Client: Which surface does the binder cover on my target, a tautomerase enzyme from Oxalobacteraceae?

Target sequence: MPGIMLKISGRETHDQTVSFADELTSLACSVLNKEASQTMVIIQFVPHEQWFIGRRSLAELGKNSFRLEVTITDETNTKSQKAQFHRDAFELLSRMLGNVHPHSNVHIIDCRATAYGYGGITQEYRYQRAIYAEVKAVAERKVQS

Starting binder: GFDLEDFLRKLIAAGSAGLQLLKLLYKIAADPNITKEEAYKEFDKFIDEFEIKDPKKRKELKEIFEMFADAFFN

The predicted pose of the binder on its target:
């Protein structure tokens, strides 16, 4: 279950918002092996005049930028997957937004499984249930064979 | 001998890392040519790649892995 927060410089359009949400969901699935149905994406647009890098606004710099935060359960993704996600997320968002300041950044937030969850249930509990279900499914297949 | 109930209880208690370890164990069990030494190297790689940094969690996962390896490799 990843939570994705994207801040983008500029003015909101419905078509861009849908495209960013779709592409970020696809990326979380393909690179981080997450489930699309359990991926939350929130997108916010921030005017260039309110976004500063090195004490200069994006309006002064003539640049676009993004800040991507992705919250995941700790110990569920490898450091290799995270490195790939950093590369692919930066490439994707740079292509979609254009004219991107190199300071645009990605922050993967590894949460302790006891401190992260949805629907009132921790990720620790959900993973414990998942292990139980997997073991039960294997045992049932052996009995049937 | 191998205590399946204790193994499963420990694996389930390991939560997120326990599910990932279970997947590693399936991979090892599916390799007809893997040696015990190679399997231990795969476990060390798993700990490093999933960034299991807590010494207590590392010890718990290693105990689970050793139970598997003892049973699987004779």
């Amino acid at each position: 279950m990843p939570g994705i927060m994207l801040k983008i410089s500029g003015r909101e359009t419905h078509d861009q918002t849908v495209s960013f949400a779709d592409e970020l969901t696809s990326l979380a699935c393909s690179v981080l092996n997450k489930e699309a149905s359990q991926t939350m994406v929130i997108i916010q647009f921030v005017p260039h005049e309110q976004w500063f890098i090195g004490r200069r606004s994006l309006a002064e710099l003539g640049k676009n930028s993004f800040r991507l935060e992705v919250t995941i359960t700790d110990e569920t993704n490898t450091k290799s997957q995270k490195a790939q996600f950093h590369r692919d997320a930066f490439e994707l968002l740079s292509r979609m937004l254009g004219n991107v300041h190199p300071h645009s950044n990605v922050h993967i937030i590894d949460c302790r499984a006891t401190a992260y969850g949805y629907g009132g249930i921790t990720q620790e509990y959900r993973y414990q249930r998942a292990i139980y279900a997997e073991v039960k499914a294997v045992a049932e297949r052996k009995v049937q064979s | 001998g191998f205590d399946l109930e204790d193994f499963l209880r420990k694996l389930i208690a390991a939560g997120s890392a326990g599910l990932q370890l279970l997947k590693l164990l399936y991979k090892i069990a599916a390799d007809p040519n893997i040696t015990k030494e190679e399997a231990y190297k795969e476990f060390d790689k798993f700990i490093d790649e999933f960034e299991i940094k807590d010494p207590k969690k590392r010890k718990e996962l290693k105990e689970i892995f050793e139970m598997f390896a003892d049973a699987f490799f004779n």

Consultant: It covers the target's loop from Asp74 to Thr78, the adjoining Lys79, Ser80 and Lys82, and a helical face from Tyr127 to Val135. All structures and binding effects here are computed, not measured. Residues numbered 73 or higher in what follows are the target's, and lower numbers are the binder's. Each design is compared with the incumbent, the best so far.

Client: Rate alanine 13 to threonine, glycine 15 to isoleucine and tyrosine 26 to asparagine, together, for affinity.

Consultant: Strongly negative, most likely. Gly15, in a binder loop, only grazes the target's helix, whereas Ile15 packs against Glu124. Thr13 makes no lasting contact, and Asn26 keeps the hydrogen bond to Glu134 but loses the ring's packing. Ser16 also loses its bond to Glu75. Crowding at 15 is plausible, but the mutations cannot be separated.

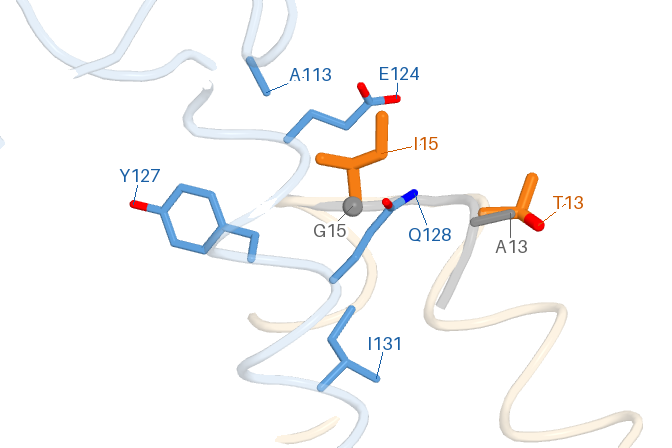
Glycine 15 to isoleucine and alanine 13 to threonine near the target's Glu124, Tyr127 and Gln128, with old side chains gray, new ones orange and target residues blue. Here and below, any dashes link polar atoms that lie close in one sampled model; a bond that most other predictions lack is treated as absent in the text.

Client: Evaluate aspartate 6 to glutamate, serine 16 to proline and phenylalanine 72 to histidine.

Consultant: Predicted affinity increases, and this becomes the incumbent. Ser16, at the start of the second helix, hydrogen-bonds to Asp74 and Glu75. Pro16 gives up those bonds and packs against Thr73, Thr76 and Ala113 as well as Tyr127. Proline suits a helix's first turn and is the likeliest contributor, since 6 and 72 make no steady target contact, though it is not isolated.

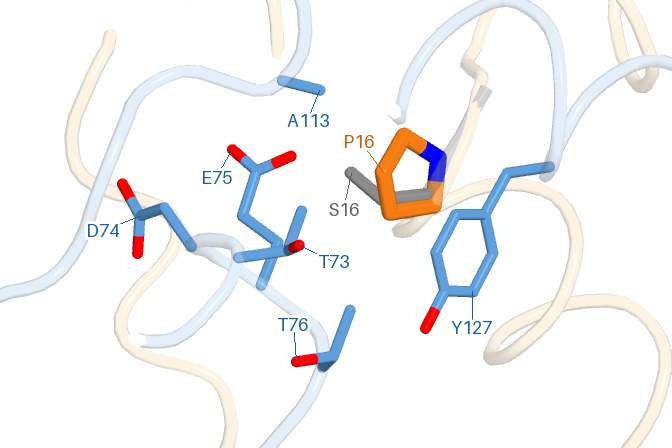
Serine 16 to proline among the target's Thr73, Asp74, Glu75, Thr76, Ala113 and Tyr127.

Client: Estimate how alanine 13 to aspartate, glycine 18 to alanine, aspartate 48 to glutamate and glutamate 51 to isoleucine affect binding.

Consultant: They likely impair it severely. Glu48 preserves the salt bridge to Lys79, but Ile51 cannot keep the one to Lys82. Positions 13 and 18 still only brush the target, while Leu11 and Ile12 lose Ile131 and Leu22 loses Glu134. That loosening along the target's helix may matter, but no single cause stands out.

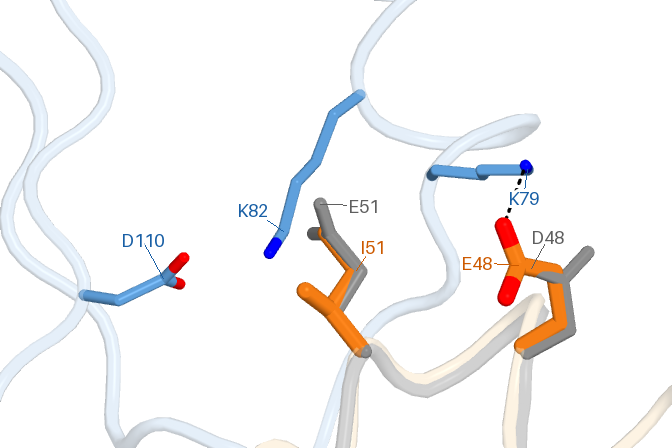
Glutamate 51 to isoleucine and aspartate 48 to glutamate near the target's Lys79, Lys82 and Asp110.

Client: If the incumbent acquires tyrosine 26 to arginine, which way does binding move?

Consultant: Probably nowhere. On the second helix, Tyr26 packs against Glu134 and Val138, whereas Arg26 forms a salt bridge with Glu134. The charge pair seems only to repay the lost packing, so tyrosine stays.

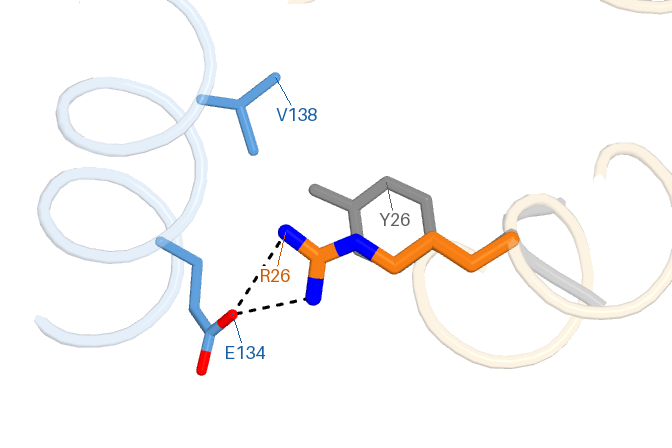
Tyrosine 26 to arginine beside the target's Glu134 and Val138.

Client: Is glycine 15 to alanine a gain or a loss?

Consultant: A predicted gain, and it is carried forward. Where glycine hardly touches the target, the new methyl group rests on Tyr127 and Gln128, and Ala17 gains a backbone hydrogen bond to Glu75. Alanine probably fills a small gap and steadies the loop.

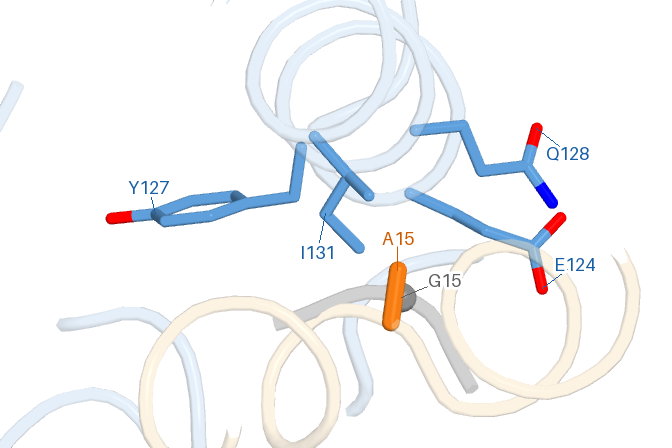
Glycine 15 to alanine beside the target's Tyr127, Gln128 and Ile131.

Client: Does glutamate 66 to aspartate reduce the binder's hold?

Consultant: No, the predicted hold is about the same, and the incumbent stands. This fourth-helix position keeps its charge and has no steady target contact either way.

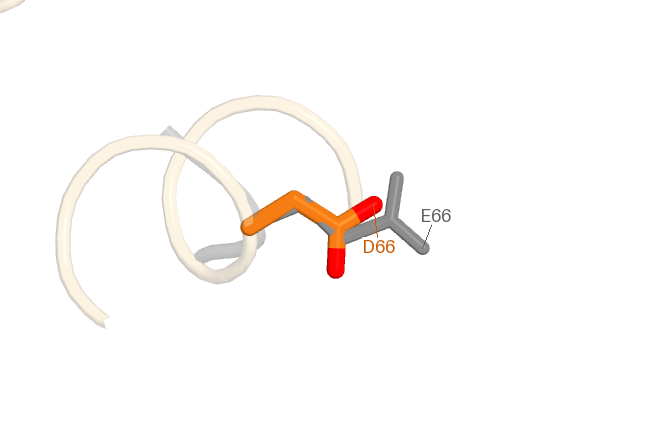
Glutamate 66 to aspartate, with no target residue close enough to draw.

Client: Rate alanine 17 to tyrosine.

Consultant: Strongly negative, most likely. Ala17 packs on Glu75 and bonds to it through the backbone. Tyr17 keeps only the packing, while Ile52 loses its contact with Glu75 and Lys57 its salt bridge. The ring appears to disturb a target residue that several parts of the binder share.

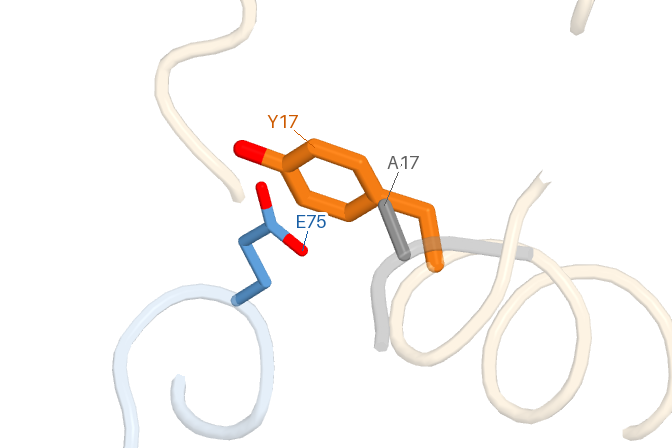
Alanine 17 to tyrosine beside the target's Glu75.

Client: Evaluate leucine 11 to methionine, alanine 15 to methionine and alanine 17 to arginine.

Consultant: Predicted affinity decreases sharply. Met11 loses a faint contact with Ile131, while Met15 reaches it. Arg17 gains a salt bridge to Glu75 but loses the backbone bond, and Pro16 no longer packs there. Long side chains at 15 and 17 may hold the binder away despite their new contacts, though neither is isolated.

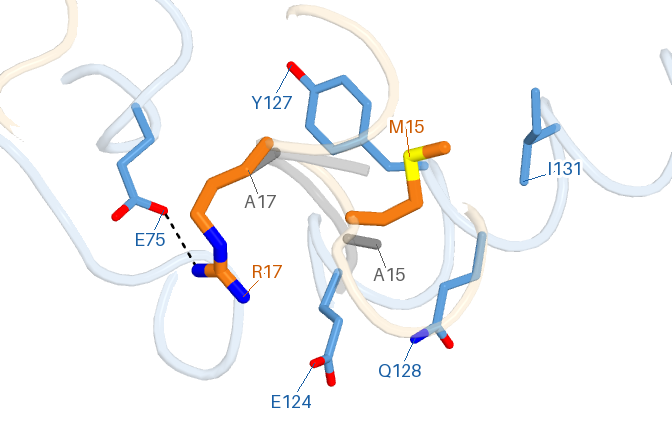
Alanine 15 to methionine and alanine 17 to arginine near the target's Glu75, Tyr127, Gln128 and Ile131.

Client: Estimate whether glutamate 49 to glutamine improves, impairs or maintains binding.

Consultant: It likely maintains it. On the third helix, Gln49 loses packing on Lys79 but retains the Thr78 contact, the backbone bond to Lys79 and the bonds to Ser80. The charge looks dispensable.

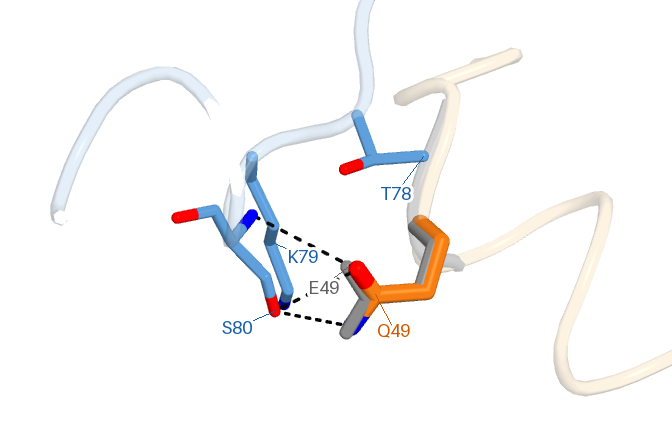
Glutamate 49 to glutamine beside the target's Thr78, Lys79 and Ser80.

Client: And which way would glutamate 49 to aspartate move it?

Consultant: It probably stays flat, so Glu49 remains. The shorter Asp49 loses the Ser80 bonds and Lys79 packing, yet still touches Thr78 and pairs backbone to backbone with Lys79. Those shared contacts may be what counts here.

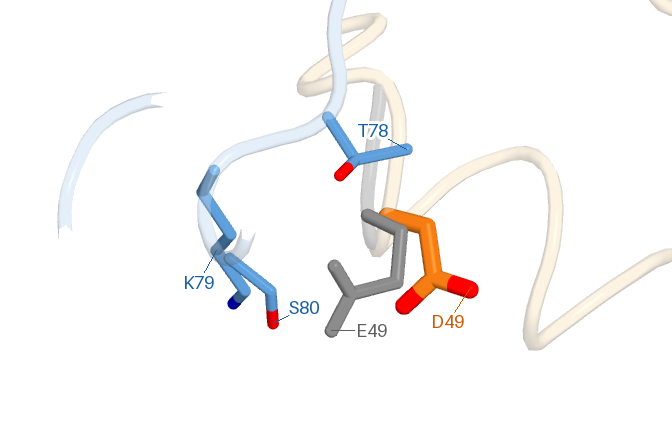
Glutamate 49 to aspartate beside the target's Thr78, Lys79 and Ser80.

Client: Gain or loss for glycine 18 to serine, leucine 19 to asparagine, aspartate 48 to glutamate and phenylalanine 50 to leucine?

Consultant: A predicted wash, and none is kept. Ser18 still only skims Ile131. Asn19 retains packing on Tyr127 and Ile131 and adds a bond to the Tyr127 backbone. Glu48 keeps its salt bridge, and Leu50 lies along the target's loop but no longer reaches Thr76. Small gains and losses may cancel.

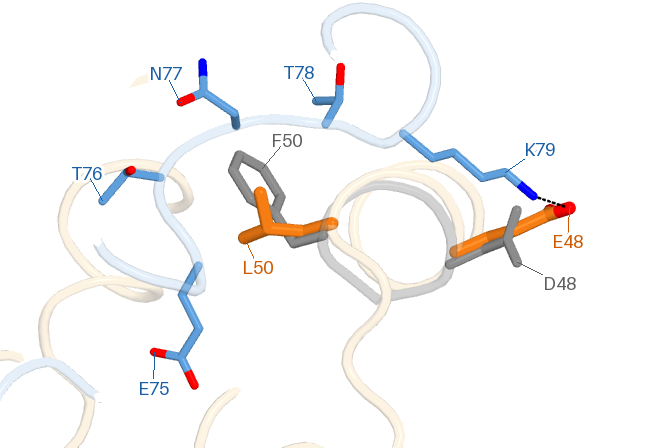
Phenylalanine 50 to leucine and aspartate 48 to glutamate along the target's Glu75 to Lys79.

Client: Do alanine 14 to glutamine, aspartate 48 to glutamine, glutamate 49 to serine and glutamate 51 to glutamine reduce the hold?

Consultant: Yes, the predicted hold is reduced. Position 14 stays marginal. Gln48 loses the Lys79 salt bridge, Ser49 loses the Ser80 bonds, and Gln51 trades the Lys82 salt bridge for a hydrogen bond. Stripping the acidic patch that faces these lysines plausibly costs more than changing one of its members.

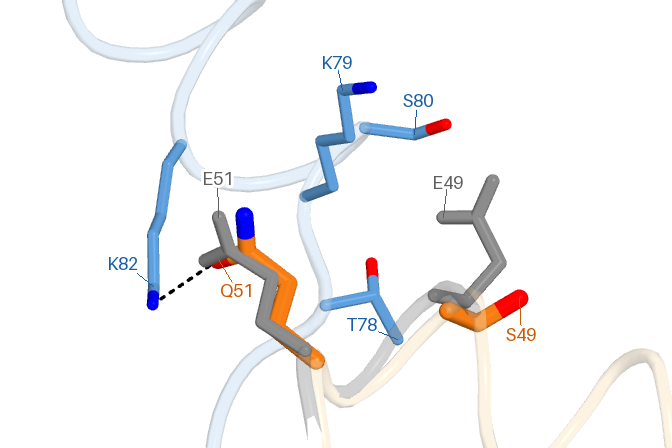
Glutamate 49 to serine and glutamate 51 to glutamine near the target's Thr78, Lys79, Ser80 and Lys82.

Client: Rate leucine 8 to threonine, isoleucine 12 to glutamine, glutamine 20 to methionine and tyrosine 26 to isoleucine.

Consultant: Positive, most likely, and all four enter the incumbent. On the first helix, Thr8 largely lets go of Val135, which Leu4 takes up. Gln12 gives up Tyr132 but adds hydrogen bonds with Gln128 while still packing on it and Ile131. Met20 packs on Thr76, which glutamine only brushes, and Ile26 keeps Glu134 and Val138. The new bonds and nonpolar packing could both help, so the credit is shared.

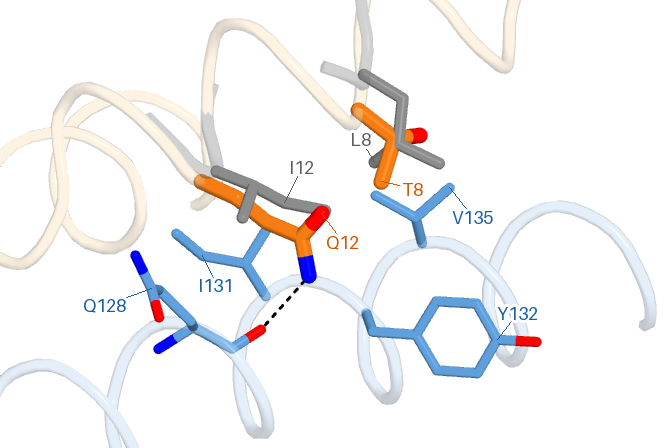
Isoleucine 12 to glutamine and leucine 8 to threonine near the target's Gln128, Ile131, Tyr132 and Val135.

Client: Evaluate alanine 17 to asparagine.

Consultant: Predicted affinity decreases. Asn17 keeps alanine's contacts and adds a bond to the Glu75 backbone, but Ile52 loses Glu75, Pro16 loses Thr73 and Glu51 loses its Lys82 salt bridge. Even modest extra bulk seems to unsettle the surrounding fit.

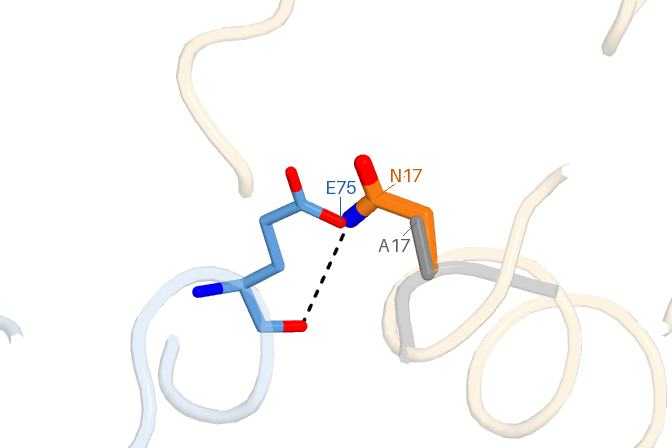
Alanine 17 to asparagine beside the target's Glu75.

Client: Estimate the effect of proline 16 to alanine, methionine 20 to glutamine, leucine 25 to isoleucine and lysine 41 to alanine.

Consultant: They likely impair binding. Ala16 retains Glu75 and Tyr127 but loses Thr73, Thr76 and Ala113, and Gln20 only grazes Thr76. Ala17's backbone bond also goes. Since 25 and 41 make no steady target contact, thinner packing at 16 and 20 is the probable cause.

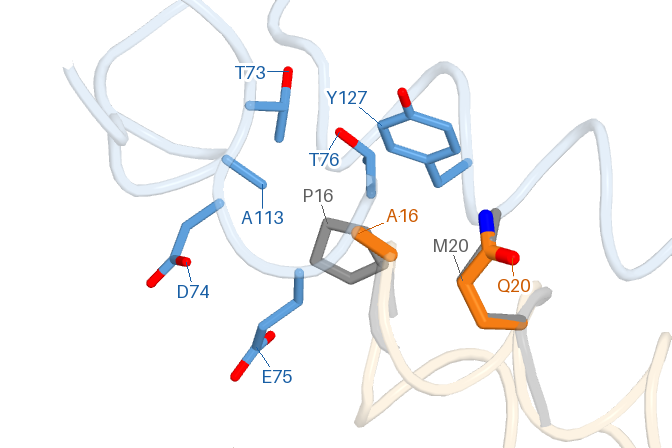
Proline 16 to alanine and methionine 20 to glutamine near the target's Thr73, Glu75, Thr76, Ala113 and Tyr127.

Client: If the incumbent acquires proline 16 to histidine, where does binding go?

Consultant: Far downward, most likely. His16 keeps most of proline's partners but exchanges Ala113 for Gln123. Ala15 loses Tyr127, and Gln12 loses its bond to the Gln128 backbone. The larger, polar ring probably cannot settle into the hollow that proline fills.

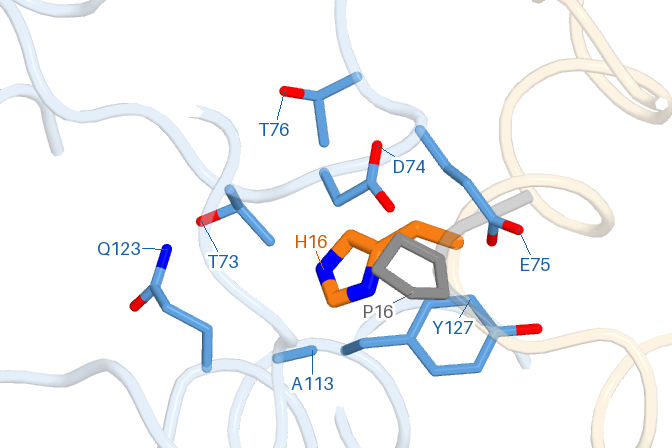
Proline 16 to histidine among the target's Thr73, Glu75, Thr76, Ala113, Gln123 and Tyr127.

Client: Is alanine 17 to tyrosine a gain or a loss on the present incumbent?

Consultant: A large predicted loss again. The backbone bond to Glu75 disappears, and this time Ala15 loses Tyr127, Pro16 loses Thr73 and Glu51 loses its Lys82 salt bridge. The knock-on effects differ, but both cases suggest too little room for a ring.

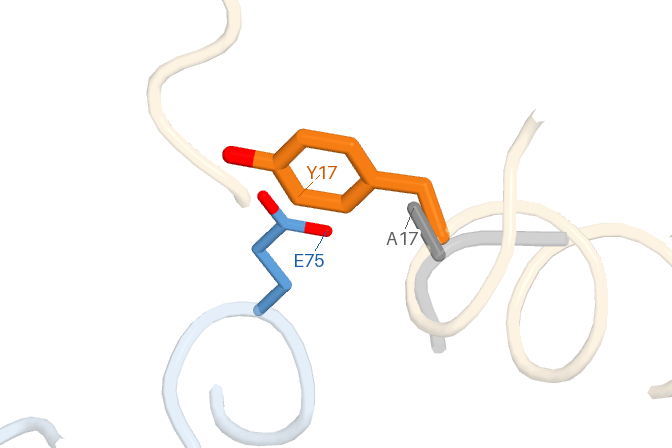
Alanine 17 to tyrosine next to the target's Glu75.

Client: Do leucine 19 to tyrosine, glutamate 51 to arginine and isoleucine 52 to methionine reduce the hold?

Consultant: No, the predicted hold is essentially unaffected, and the incumbent stays. Tyr19 covers Tyr127, Ala130 and Ile131 as leucine does, and Met52 still packs on Glu75. Arg51 loses the Lys82 salt bridge but also removes a like-charge approach to Asp110, which may compensate.

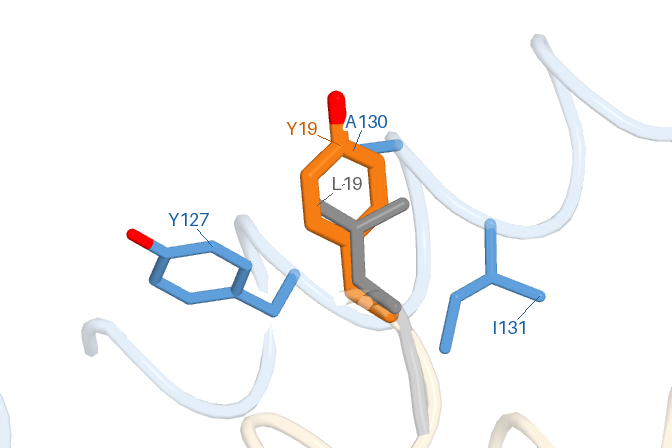
Leucine 19 to tyrosine against the target's Tyr127, Ala130 and Ile131.

Client: Which design is best overall?

Consultant: The one carrying Glu6, Thr8, Gln12, Ala15, Pro16, Met20, Ile26 and His72. Its modelled interface is confident, and it is predicted to bind far better than the start.

Final binder: GFDLEEFTRKLQAAAPAGLMLLKLLIKIAADPNITKEEAYKEFDKFIDEFEIKDPKKRKELKEIFEMFADAHFN

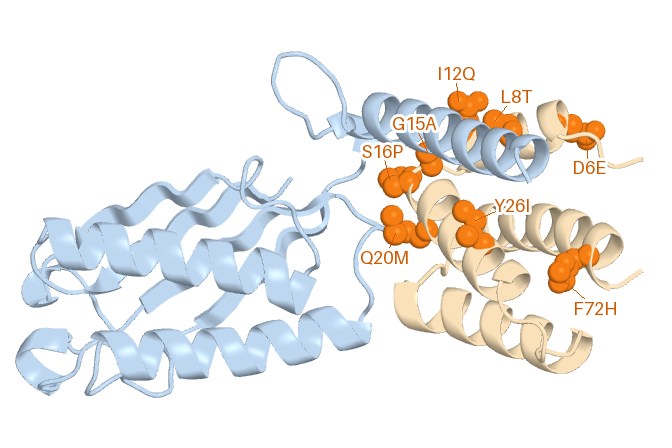
The final complex, with the target pale blue, the binder pale orange and side chains that differ from the start as orange spheres.

Client: What does this target want from a binder?

Consultant: The predictions favor a compact fit at binder positions 15 to 17: alanine against Tyr127, proline among Thr73, Thr76 and Ala113, and alanine against Glu75, which Ile52 and Lys57 also engage. They favor Gln12 bonding to Gln128, Met20 on Thr76 and Ile26 on Glu134 and Val138, at least as a set with Thr8. Leu19 and Phe50 supply packing but appear tolerant of substitution.

Opposite Lys79 and Lys82, they favor an acidic patch at 48 to 51, with the backbone of 49 bonded to Lys79, although the charge at 49 or 51 can be spared. They disfavor neutralizing that whole patch, histidine at 16, anything tried that is larger than alanine at 17, and probably bulk at 15. At these tight positions, an extra hydrogen bond or salt bridge is not predicted to make up for a disturbed fit.